# A minibinder against the edge of a DUF4288 sheet

A glycine, with no side chain of its own, interrupts a row of bulky hydrophobic residues in the target, a DUF4288 domain-containing protein from Xanthomonadaceae. An 84-residue minibinder is modelled against this row and the sheet beside it. All structures are predicted, and each effect on binding reflects a computed assessment of the interface, not a measurement.

Target sequence: MSRWLAIAAYQCQIDGLPTGSIDFQVRYFNVDQPEDVELALRSEPTHEYQNHLGQTVSWPLQAIPNIQGILPIEQGSEIIGFIADRDDFERWAGGSAA

Starting binder: MSSSRGERRRYYLLKILDLKRKEFSIIPVLANPGAKAEMRRIRAEYYRKSGGLIAYFPILVELNEEEVERNRRMRGVSFDELLR

Co-folded model of the target and the binder:
């Protein structure tokens, strides 16, 4: 009755200008209502840092596309997975393994 | 009066982010012994249609029939729509 998973979308800004980069996060909350989840996410501070070019980068919250009440997560459950092109995987892993 | 139409049943909500097509989908799957195999088949199908990269997360929930239909309508929702 109090377990939630939310999908939060953060859009990259460089020197205050939006880019096309989006960080999707799956967040867990143990709260009473879905409105409490939204308040918690929207109350989080936006962190800033500088990149290698001295530009200010931030990832402000852009949207909360999904909030879902969930059952307890069982041991061994799949949480998140990815399916990617084998050529991309080989490029990523082969550059470090070859 | 004894109808179970409002009865809550266990589902996996298989949520898929298609990172190439920039679309979000939710596929409710009844949580029965075959559900994990069905979810593997479904995410493989979405990967083939994407041709590139997907992220997926199966979430166990309790839903009534109306909630299942609401989630089922979230198919191929563009990232632009999600971010408005």
């Amino acid at each position: 009755m109090s377990r939630w998973l939310a999908i939060a979308a953060y859009q990259c800004q460089i020197d205050g200008l939006p880019t096309g980069s989006i960080d999707f996060q799956v967040r867990y909350f143990n709260v009473d209502q879905p409105e409490d989840v939204e308040l918690a996410l929207r109350s989080e501070p936006t962190h800033e840092y500088q990149n290698h070019l001295g530009q200010t980068v931030s990832w402000p919250l852009q949207a909360i596309p999904n909030i879902q009440g969930i059952l307890p997560i069982e041991q061994g459950s799949e949480i998140i997975g990815f399916i990617a092109d084998r050529d991309d995987f080989e490029r990523w892993a082969g550059g470090s393994a070859a | 009066m004894s109808s179970s139409r409002g009865e809550r049943r266990r589902y996996y909500l298989l949520k898929i982010l298609d990172l190439k097509r920039k679309e979000f989908s939710i596929i409710p799957v009844l949580a029965n012994p075959g559900a994990k195999a069905e979810m593997r088949r479904i995410r493989a199908e979405y990967y083939r249609k994407s041709g590139g990269l997907i992220a997926y997360f199966p979430i166990l929930v309790e839903l009534n029939e109306e909630e299942v239909e609401r989630n089922r309508r979230m198919r191929g929702v563009s990232f632009d729509e999600l971010l408005r």

Binder strand 3 initially forms backbone hydrogen bonds with target Leu71, Gly81 and Ile83, while strands 1 and 2 and two helices add side-chain contacts. All mutations are in the binder, and residues belong to the binder unless assigned to the target. Each variant is compared with the parent sequence, the best design up to that point.

## Strand 3 and the helix 3 patch

The variant p.Phe57Thr/p.Phe79Trp scores above the starting design and becomes the parent sequence. In strand 3, Phe57 lies against target Ile7, Val26 and Ile80, whereas threonine only grazes target Ile79 and Ile80. In helix 3, Trp79 retains the contact with target Phe24. Threonine's preference for strands or the larger indole ring may help, but their effects are not separated.

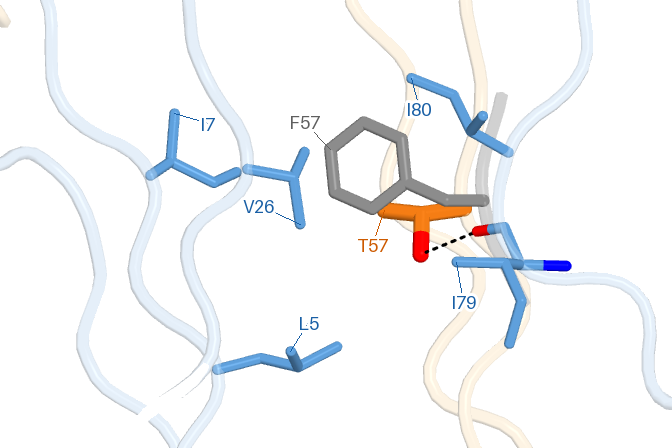
Binder p.Phe57Thr near target Ile7, Val26 and Ile80, with the old side chain gray, the new one orange and target residues blue. Each close-up shows one of several predicted models, with close polar atoms joined by dashes; some don't hold up in repeat predictions, and the text doesn't count them.

Next, p.Leu17Phe/p.Leu83Ile scores above the parent sequence and is carried forward. Phe17, in strand 1, keeps target Phe24 and also reaches target Ile7. Ile83, in helix 3, adds target Phe24 to its contacts with target Ile22 and Gln62. Together they probably cover this hydrophobic face more fully.

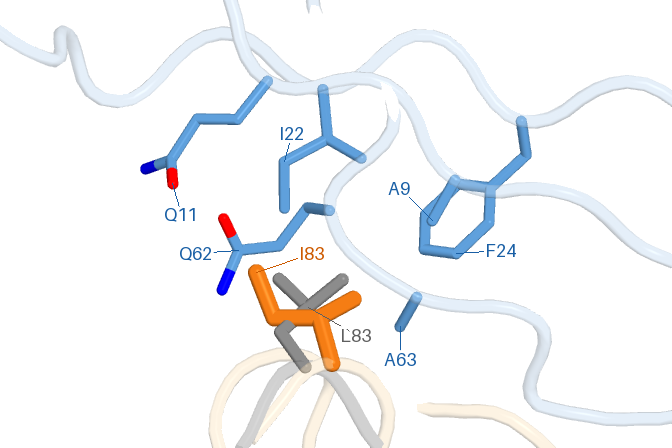
Binder p.Leu83Ile beside target Ile22, Phe24 and Gln62.

With p.Ile54Asp/p.Ile83Leu, the design scores far below the parent sequence, and no reliable binding mode is predicted. Ile54 normally pairs its backbone with target Ile83 and rests against that side chain. Aspartate, charged and poorly suited to strands, is the likelier cause, since leucine at 83 merely restores the starting residue.

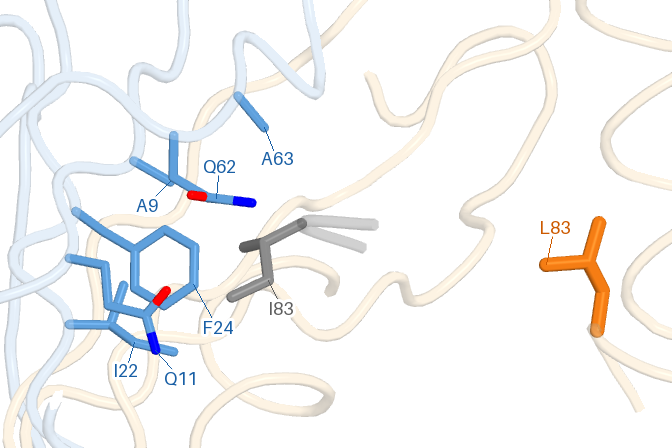
Binder p.Ile83Leu, overlaid on the parent pose, near target Ile22, Phe24 and Gln62.

The combination p.Leu13Glu/p.Tyr47His/p.Tyr56Gly/p.Leu60Trp also scores far below the parent sequence. The model cannot place it with confidence. Glycine removes the ring lying over target Gly81, Phe82 and Ile83 and may loosen strand 3, although contacts with target Gln68, Leu71 and Ala84 are also at stake.

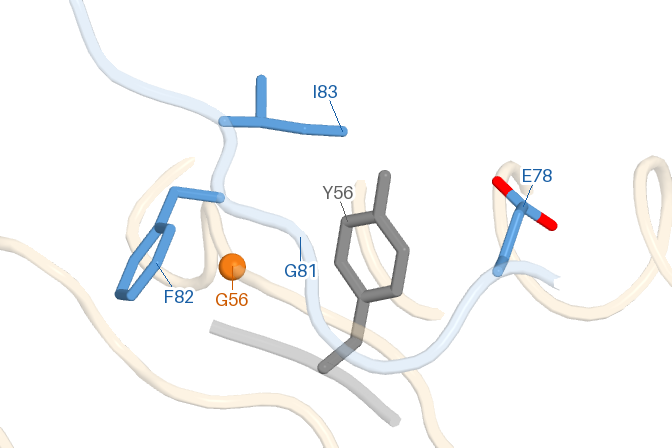
Binder p.Tyr56Gly, overlaid on the parent pose, beside target Gly81, Phe82 and Ile83.

For p.Leu53Thr/p.Ile83Leu, the design scores level with the parent sequence, which is retained. Thr53 still touches target Ala84. Leu83 keeps target Ile22 and Gln62 but loses target Phe24 and the hydrogen bond to target Gln62. This tolerance further implicates Asp54 in the earlier pairing.

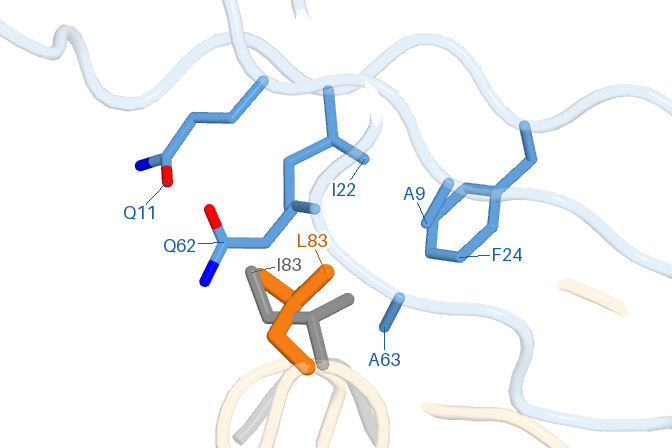
Binder p.Ile83Leu near target Ile22, Phe24 and Gln62.

## Strand 1 and the sheet face

The pair p.Lys15Leu/p.Thr57Pro scores far below the parent sequence and yields no dependable model of the complex. Leucine cannot make the hydrogen bond from Lys15 to target Asn66. Proline lacks a backbone amide hydrogen and could distort strand 3 beside target Ile80.

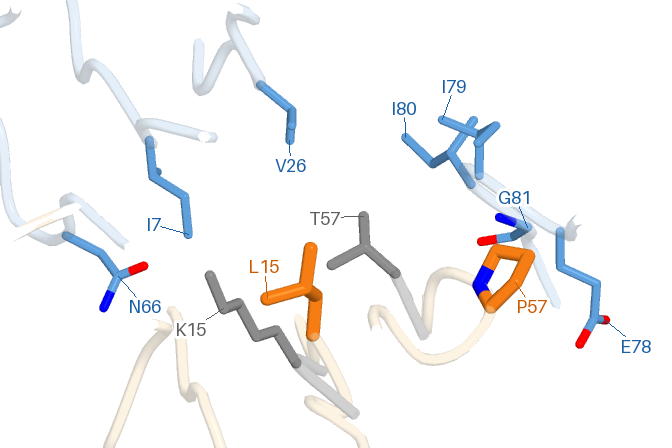
Binder p.Lys15Leu/p.Thr57Pro, overlaid on the parent pose, near target Asn66, Ile79 and Ile80.

The variant p.Leu13Met/p.Lys15Tyr/p.Met39Leu/p.Arg43Lys scores above the parent sequence and replaces it. Tyr15 preserves the hydrogen bond to target Asn66 while adding contacts with target Leu5 and Ile7, a plausible benefit where polar and hydrophobic surfaces meet. Met13 still touches target Gln68, Lys43 keeps the salt bridge to target Glu78, and Leu39 makes no lasting target contact. Elsewhere, Phe17 reaches target Val26 and Tyr56 gains a hydrogen bond to target Glu78.

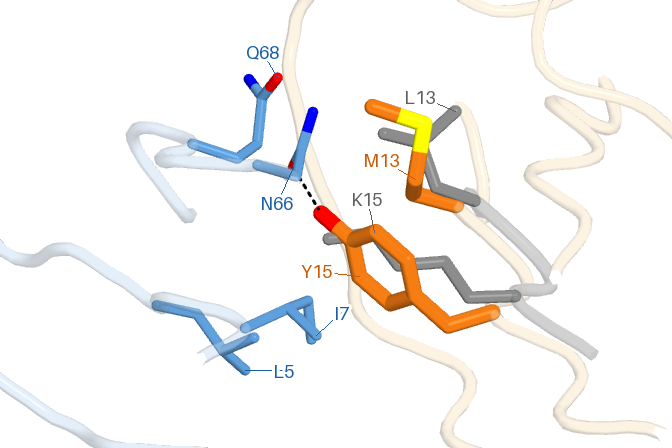
Binder p.Lys15Tyr/p.Leu13Met beside target Leu5, Ile7, Asn66 and Gln68.

## The paired strand and helix 1

Introducing p.Lys20Arg/p.Ile54Tyr/p.Ala55Glu/p.Ile59Arg gives a design that scores far below the parent sequence. Arg20 loses the salt bridge to target Asp88, Tyr54 only brushes target Ile83, and Glu55 shifts from target Phe82 to Ile80. Arg59 gains a hydrogen bond to the backbone of target Glu78 but sits among target Leu5, Ile70 and Ile73. Charges against hydrophobic surface probably contribute to the decline.

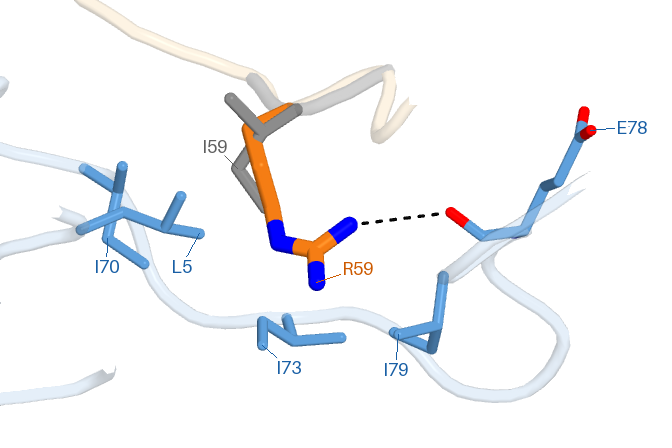
Binder p.Ile59Arg among target Leu5, Ile70, Ile73, Glu78 and Ile79.

The pair p.Tyr56Met/p.Thr57Ile scores below the parent sequence. Met56 retains the backbone pairing with target Gly81 but loses the tyrosine's packing and its hydrogen bond to target Glu78. Ile57 trades a hydrogen bond to the backbone of target Ile79 for contacts with target Val26 and Ile80, which apparently do not compensate.

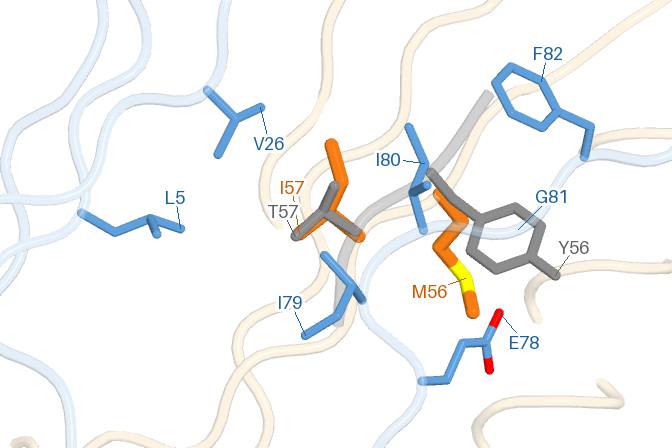
Binder p.Tyr56Met/p.Thr57Ile near target Val26, Glu78, Ile80 and Gly81.

With p.Lys43Arg/p.Ile83Leu, the result is essentially unchanged, and the parent sequence stays. Either base in helix 1 forms the salt bridge to target Glu78, and Leu83 holds target Ile22 and Gln62 while releasing target Gln11. Tyr56 loses its contacts with target Glu78, suggesting that this hydrogen bond is dispensable.

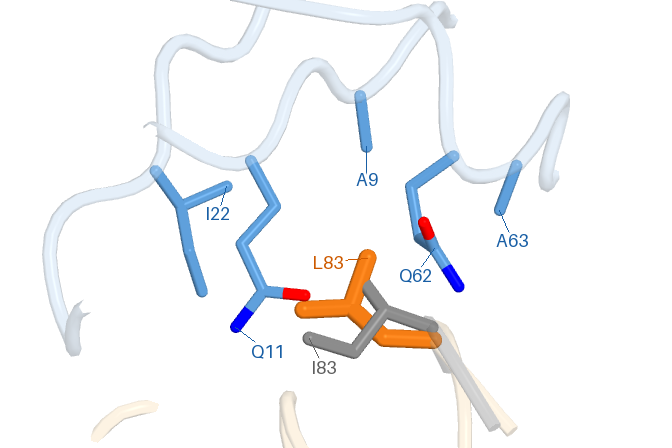
Binder p.Ile83Leu beside target Gln11, Ile22 and Gln62.

The variant p.Phe24Ile/p.Tyr47Phe/p.Thr57Ile/p.Pro58Asn scores below the parent sequence. In strand 2, Ile24 no longer reaches target Ile7, while Tyr15 and Phe17 lose target Leu5 and Val26, respectively. Phe47 preserves contact with target Ile83 and Ala84, and Asn58 takes over from position 57 in bonding to the backbone of target Ile79. Thinner coverage of the sheet face may contribute.

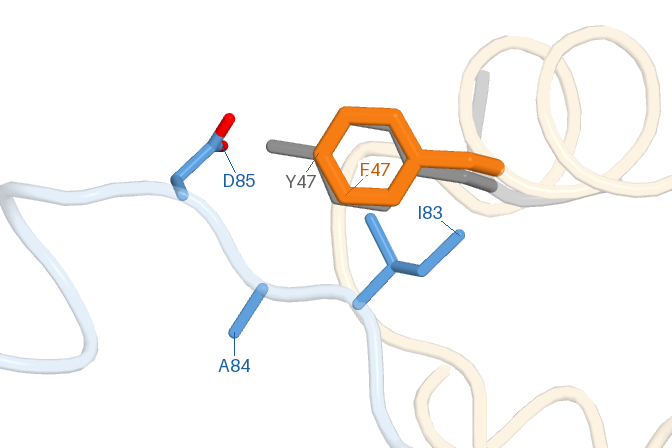
Binder p.Tyr47Phe beside target Ile83, Ala84 and Asp85.

In p.Arg10Ile/p.Tyr47Ile/p.Thr57Met/p.Trp79Tyr, the design scores about the same as the parent sequence and is not adopted. Ile10 keeps target Leu71, Ile47 keeps target Ile83, and Tyr79 keeps target Phe24. Met57 exchanges its hydrogen bond for packing against target Val26 and Ile80. That packing may offset several lost contacts, including those of Tyr15 and Phe17 with target Leu5 and Val26.

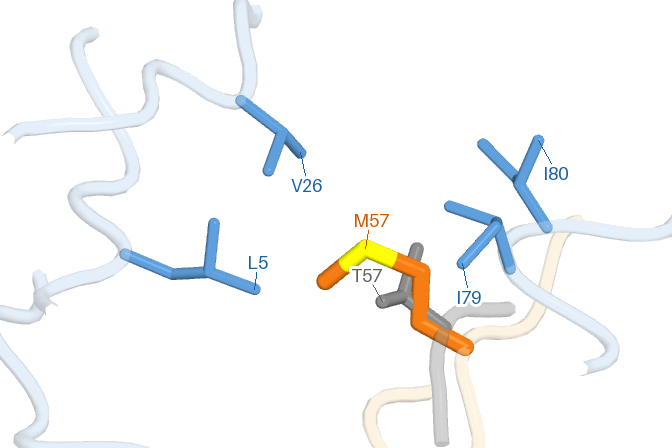
Binder p.Thr57Met near target Val26, Ile79 and Ile80.

The variant p.Tyr15Phe/p.Tyr47Phe/p.Tyr56Phe/p.Ile83Arg scores far below the parent sequence. Phe15 and Phe56 lose the hydrogen bonds to target Asn66 and Glu78 along with some packing, while Phe47 stays in place. Arg83 gives up target Gln11 and Ile22 and scarcely meets target Gln62. A charge seems ill suited to that patch, though the missing hydroxyls may also matter.

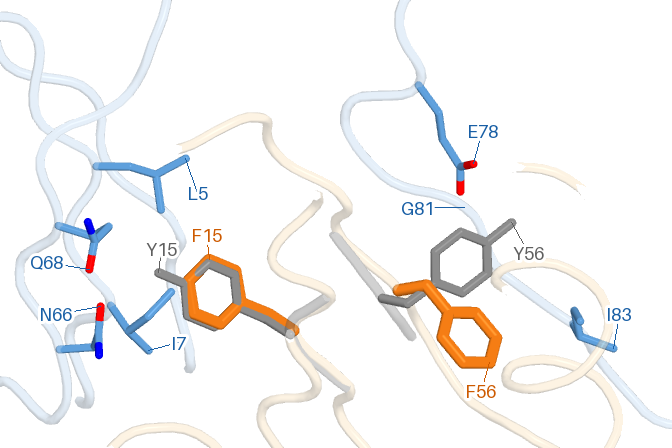
Binder p.Tyr56Phe/p.Tyr15Phe near target Ile7, Asn66, Glu78 and Gly81.

The pair p.Tyr56Leu/p.Val61Leu likewise scores far below the parent sequence. Leu61 retains target Gln68 and Ile70, but Leu56 loses the backbone pairing with target Gly81 and contacts target Val26 and Ile80 instead. Gly52 also loses its pairing with target Asp85, suggesting a displaced strand.

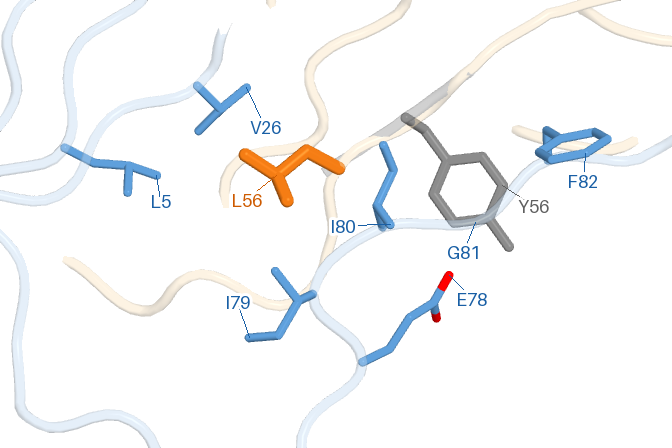
Binder p.Tyr56Leu near target Val26, Ile80, Gly81 and Phe82.

## The ends of strand 3 and their neighbours

With p.Arg10Val/p.Tyr47Trp/p.Ala55Thr/p.Leu63His, the design scores below the parent sequence. Val10 and Thr55 keep target Leu71 and Phe82, respectively, while Trp47 loses target Ala84. His63, Tyr15 and Asn71 gain hydrogen bonds to target Gln68, but packing by Met13, Tyr15 and Phe17 diminishes. The contacts identify no single cause.

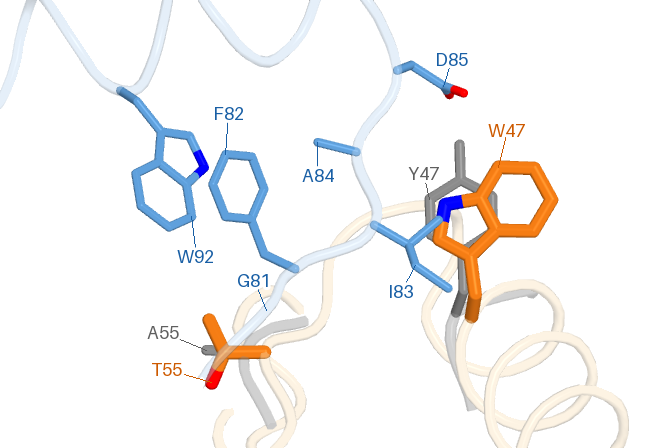
Binder p.Tyr47Trp/p.Ala55Thr beside target Phe82, Ile83 and Ala84.

The variant p.Gly51Ala/p.Pro58Leu/p.Glu62Tyr/p.Leu82Gly scores far below the parent sequence. Ala51 loses a marginal contact with target Asp88, Tyr62 keeps target Leu71, and Leu58 adds backbone pairing with target Ile79 as Thr57 loses its bond there. Gly82 abandons target Phe24 and Pro65 and may also destabilize helix 3.

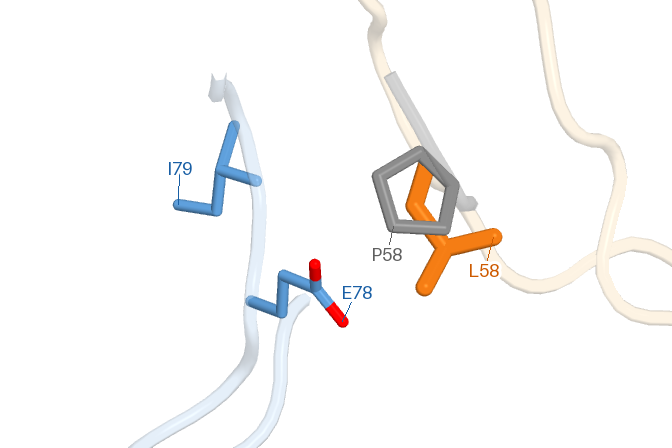
Binder p.Pro58Leu beside target Glu78 and Ile79.

The pair p.Gly52Leu/p.Val61Thr scores below the parent sequence. Leu52 preserves the backbone pairing with target Asp85, although this loop may prefer glycine's flexibility. Thr61 replaces packing against target Gln68 and Ile70 with hydrogen bonds to target Gln68 and the backbone of target Gly69, possibly a poor exchange for hydrophobic contact.

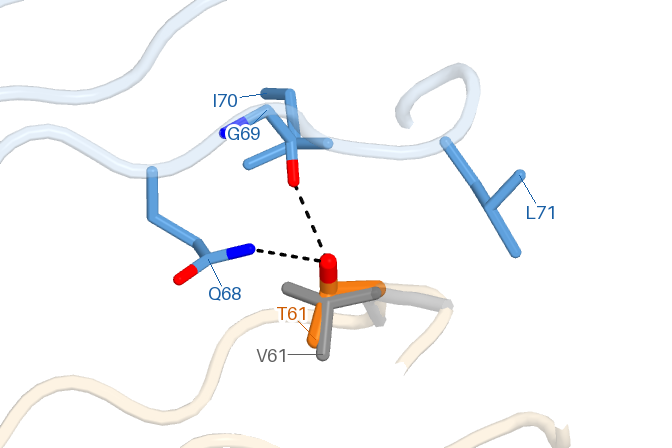
Binder p.Val61Thr near target Gln68, Gly69 and Ile70.

For p.Tyr47Val/p.Tyr56Lys/p.Trp79Tyr/p.Ile83Val, the design scores far below the parent sequence, with no convincing predicted complex. Lysine replaces the ring over target Gly81 with a flexible, charged chain. The other mutations shrink side chains facing target Ile83, Phe24 and Ile22, so the damage may be cumulative.

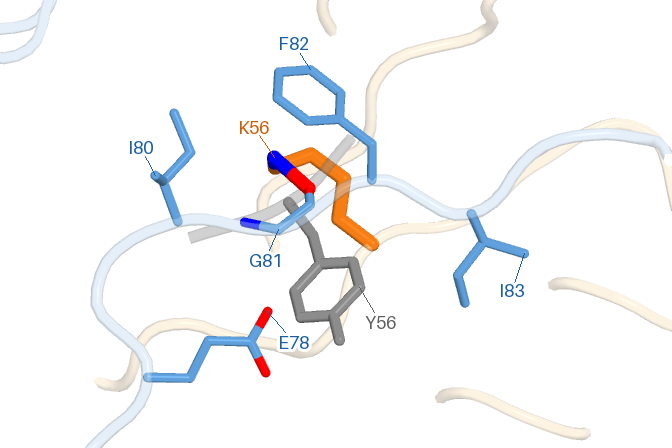
Binder p.Tyr56Lys beside target Glu78, Gly81, Phe82 and Ile83.

The pair p.Pro58Leu/p.Leu82Gln scores far below the parent sequence. Leu58 again pairs with target Ile79 while Thr57 loses its bond, and polar Gln82 leaves target Phe24 and Pro65. Both variants altering Leu82 also carry Leu58, so either change could be responsible.

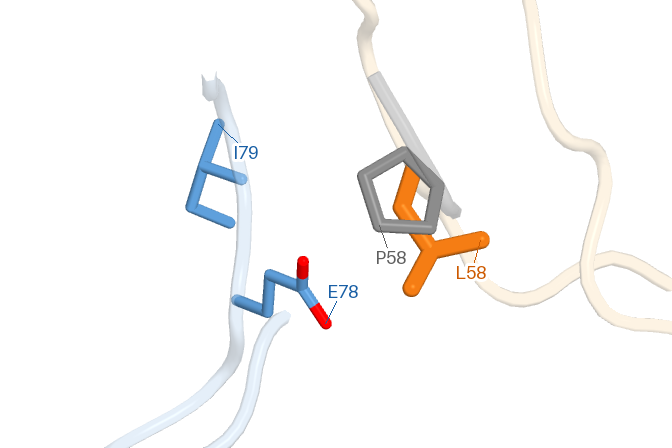
Binder p.Pro58Leu near target Glu78 and Ile79.

## The whole interface

The best design carries p.Leu13Met/p.Lys15Tyr/p.Leu17Phe/p.Met39Leu/p.Arg43Lys/p.Phe57Thr/p.Phe79Trp/p.Leu83Ile. It scores far above the starting design, and its interface is predicted with confidence.

Final binder: MSSSRGERRRYYMLYIFDLKRKEFSIIPVLANPGAKAELRRIKAEYYRKSGGLIAYTPILVELNEEEVERNRRMRGVSWDELIR

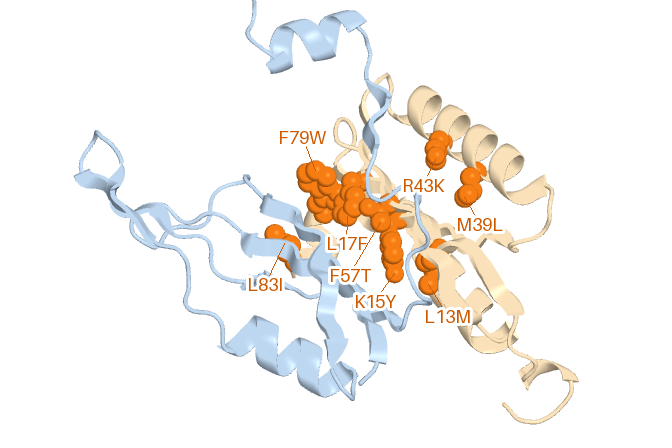
The final complex, with the target pale blue, the binder pale orange and side chains that differ from the start as orange spheres.

The predictions favor a binder whose backbone pairs with target Leu71, Gly81, Ile83 and Asp85 through positions 60, 56, 54 and 52. Along this strand, they favor hydrophobic residues at 54, 59 and 61 and tyrosine at 56, whose flat ring can lie over the target's glycine. Every variant replacing Tyr56 scores lower, though each carries other mutations. Position 57 accommodates threonine or methionine.

On the sheet face, the favored arrangement places Tyr15 between target Leu5, Ile7 and Asn66, aromatic rings at 17, 24 and 79 over target Ile7, Ile22 and Phe24, leucine at 82, and isoleucine or leucine at 83. Either lysine or arginine at 43 complements target Glu78.

Mostly on the evidence of combined mutations, the predictions argue against charges at 54, 55, 56, 59 or 83, glycine at 56 or proline at 57, and replacing Pro58 and Leu82 together. They also give little reason to trade hydrophobic packing for extra hydrogen bonds.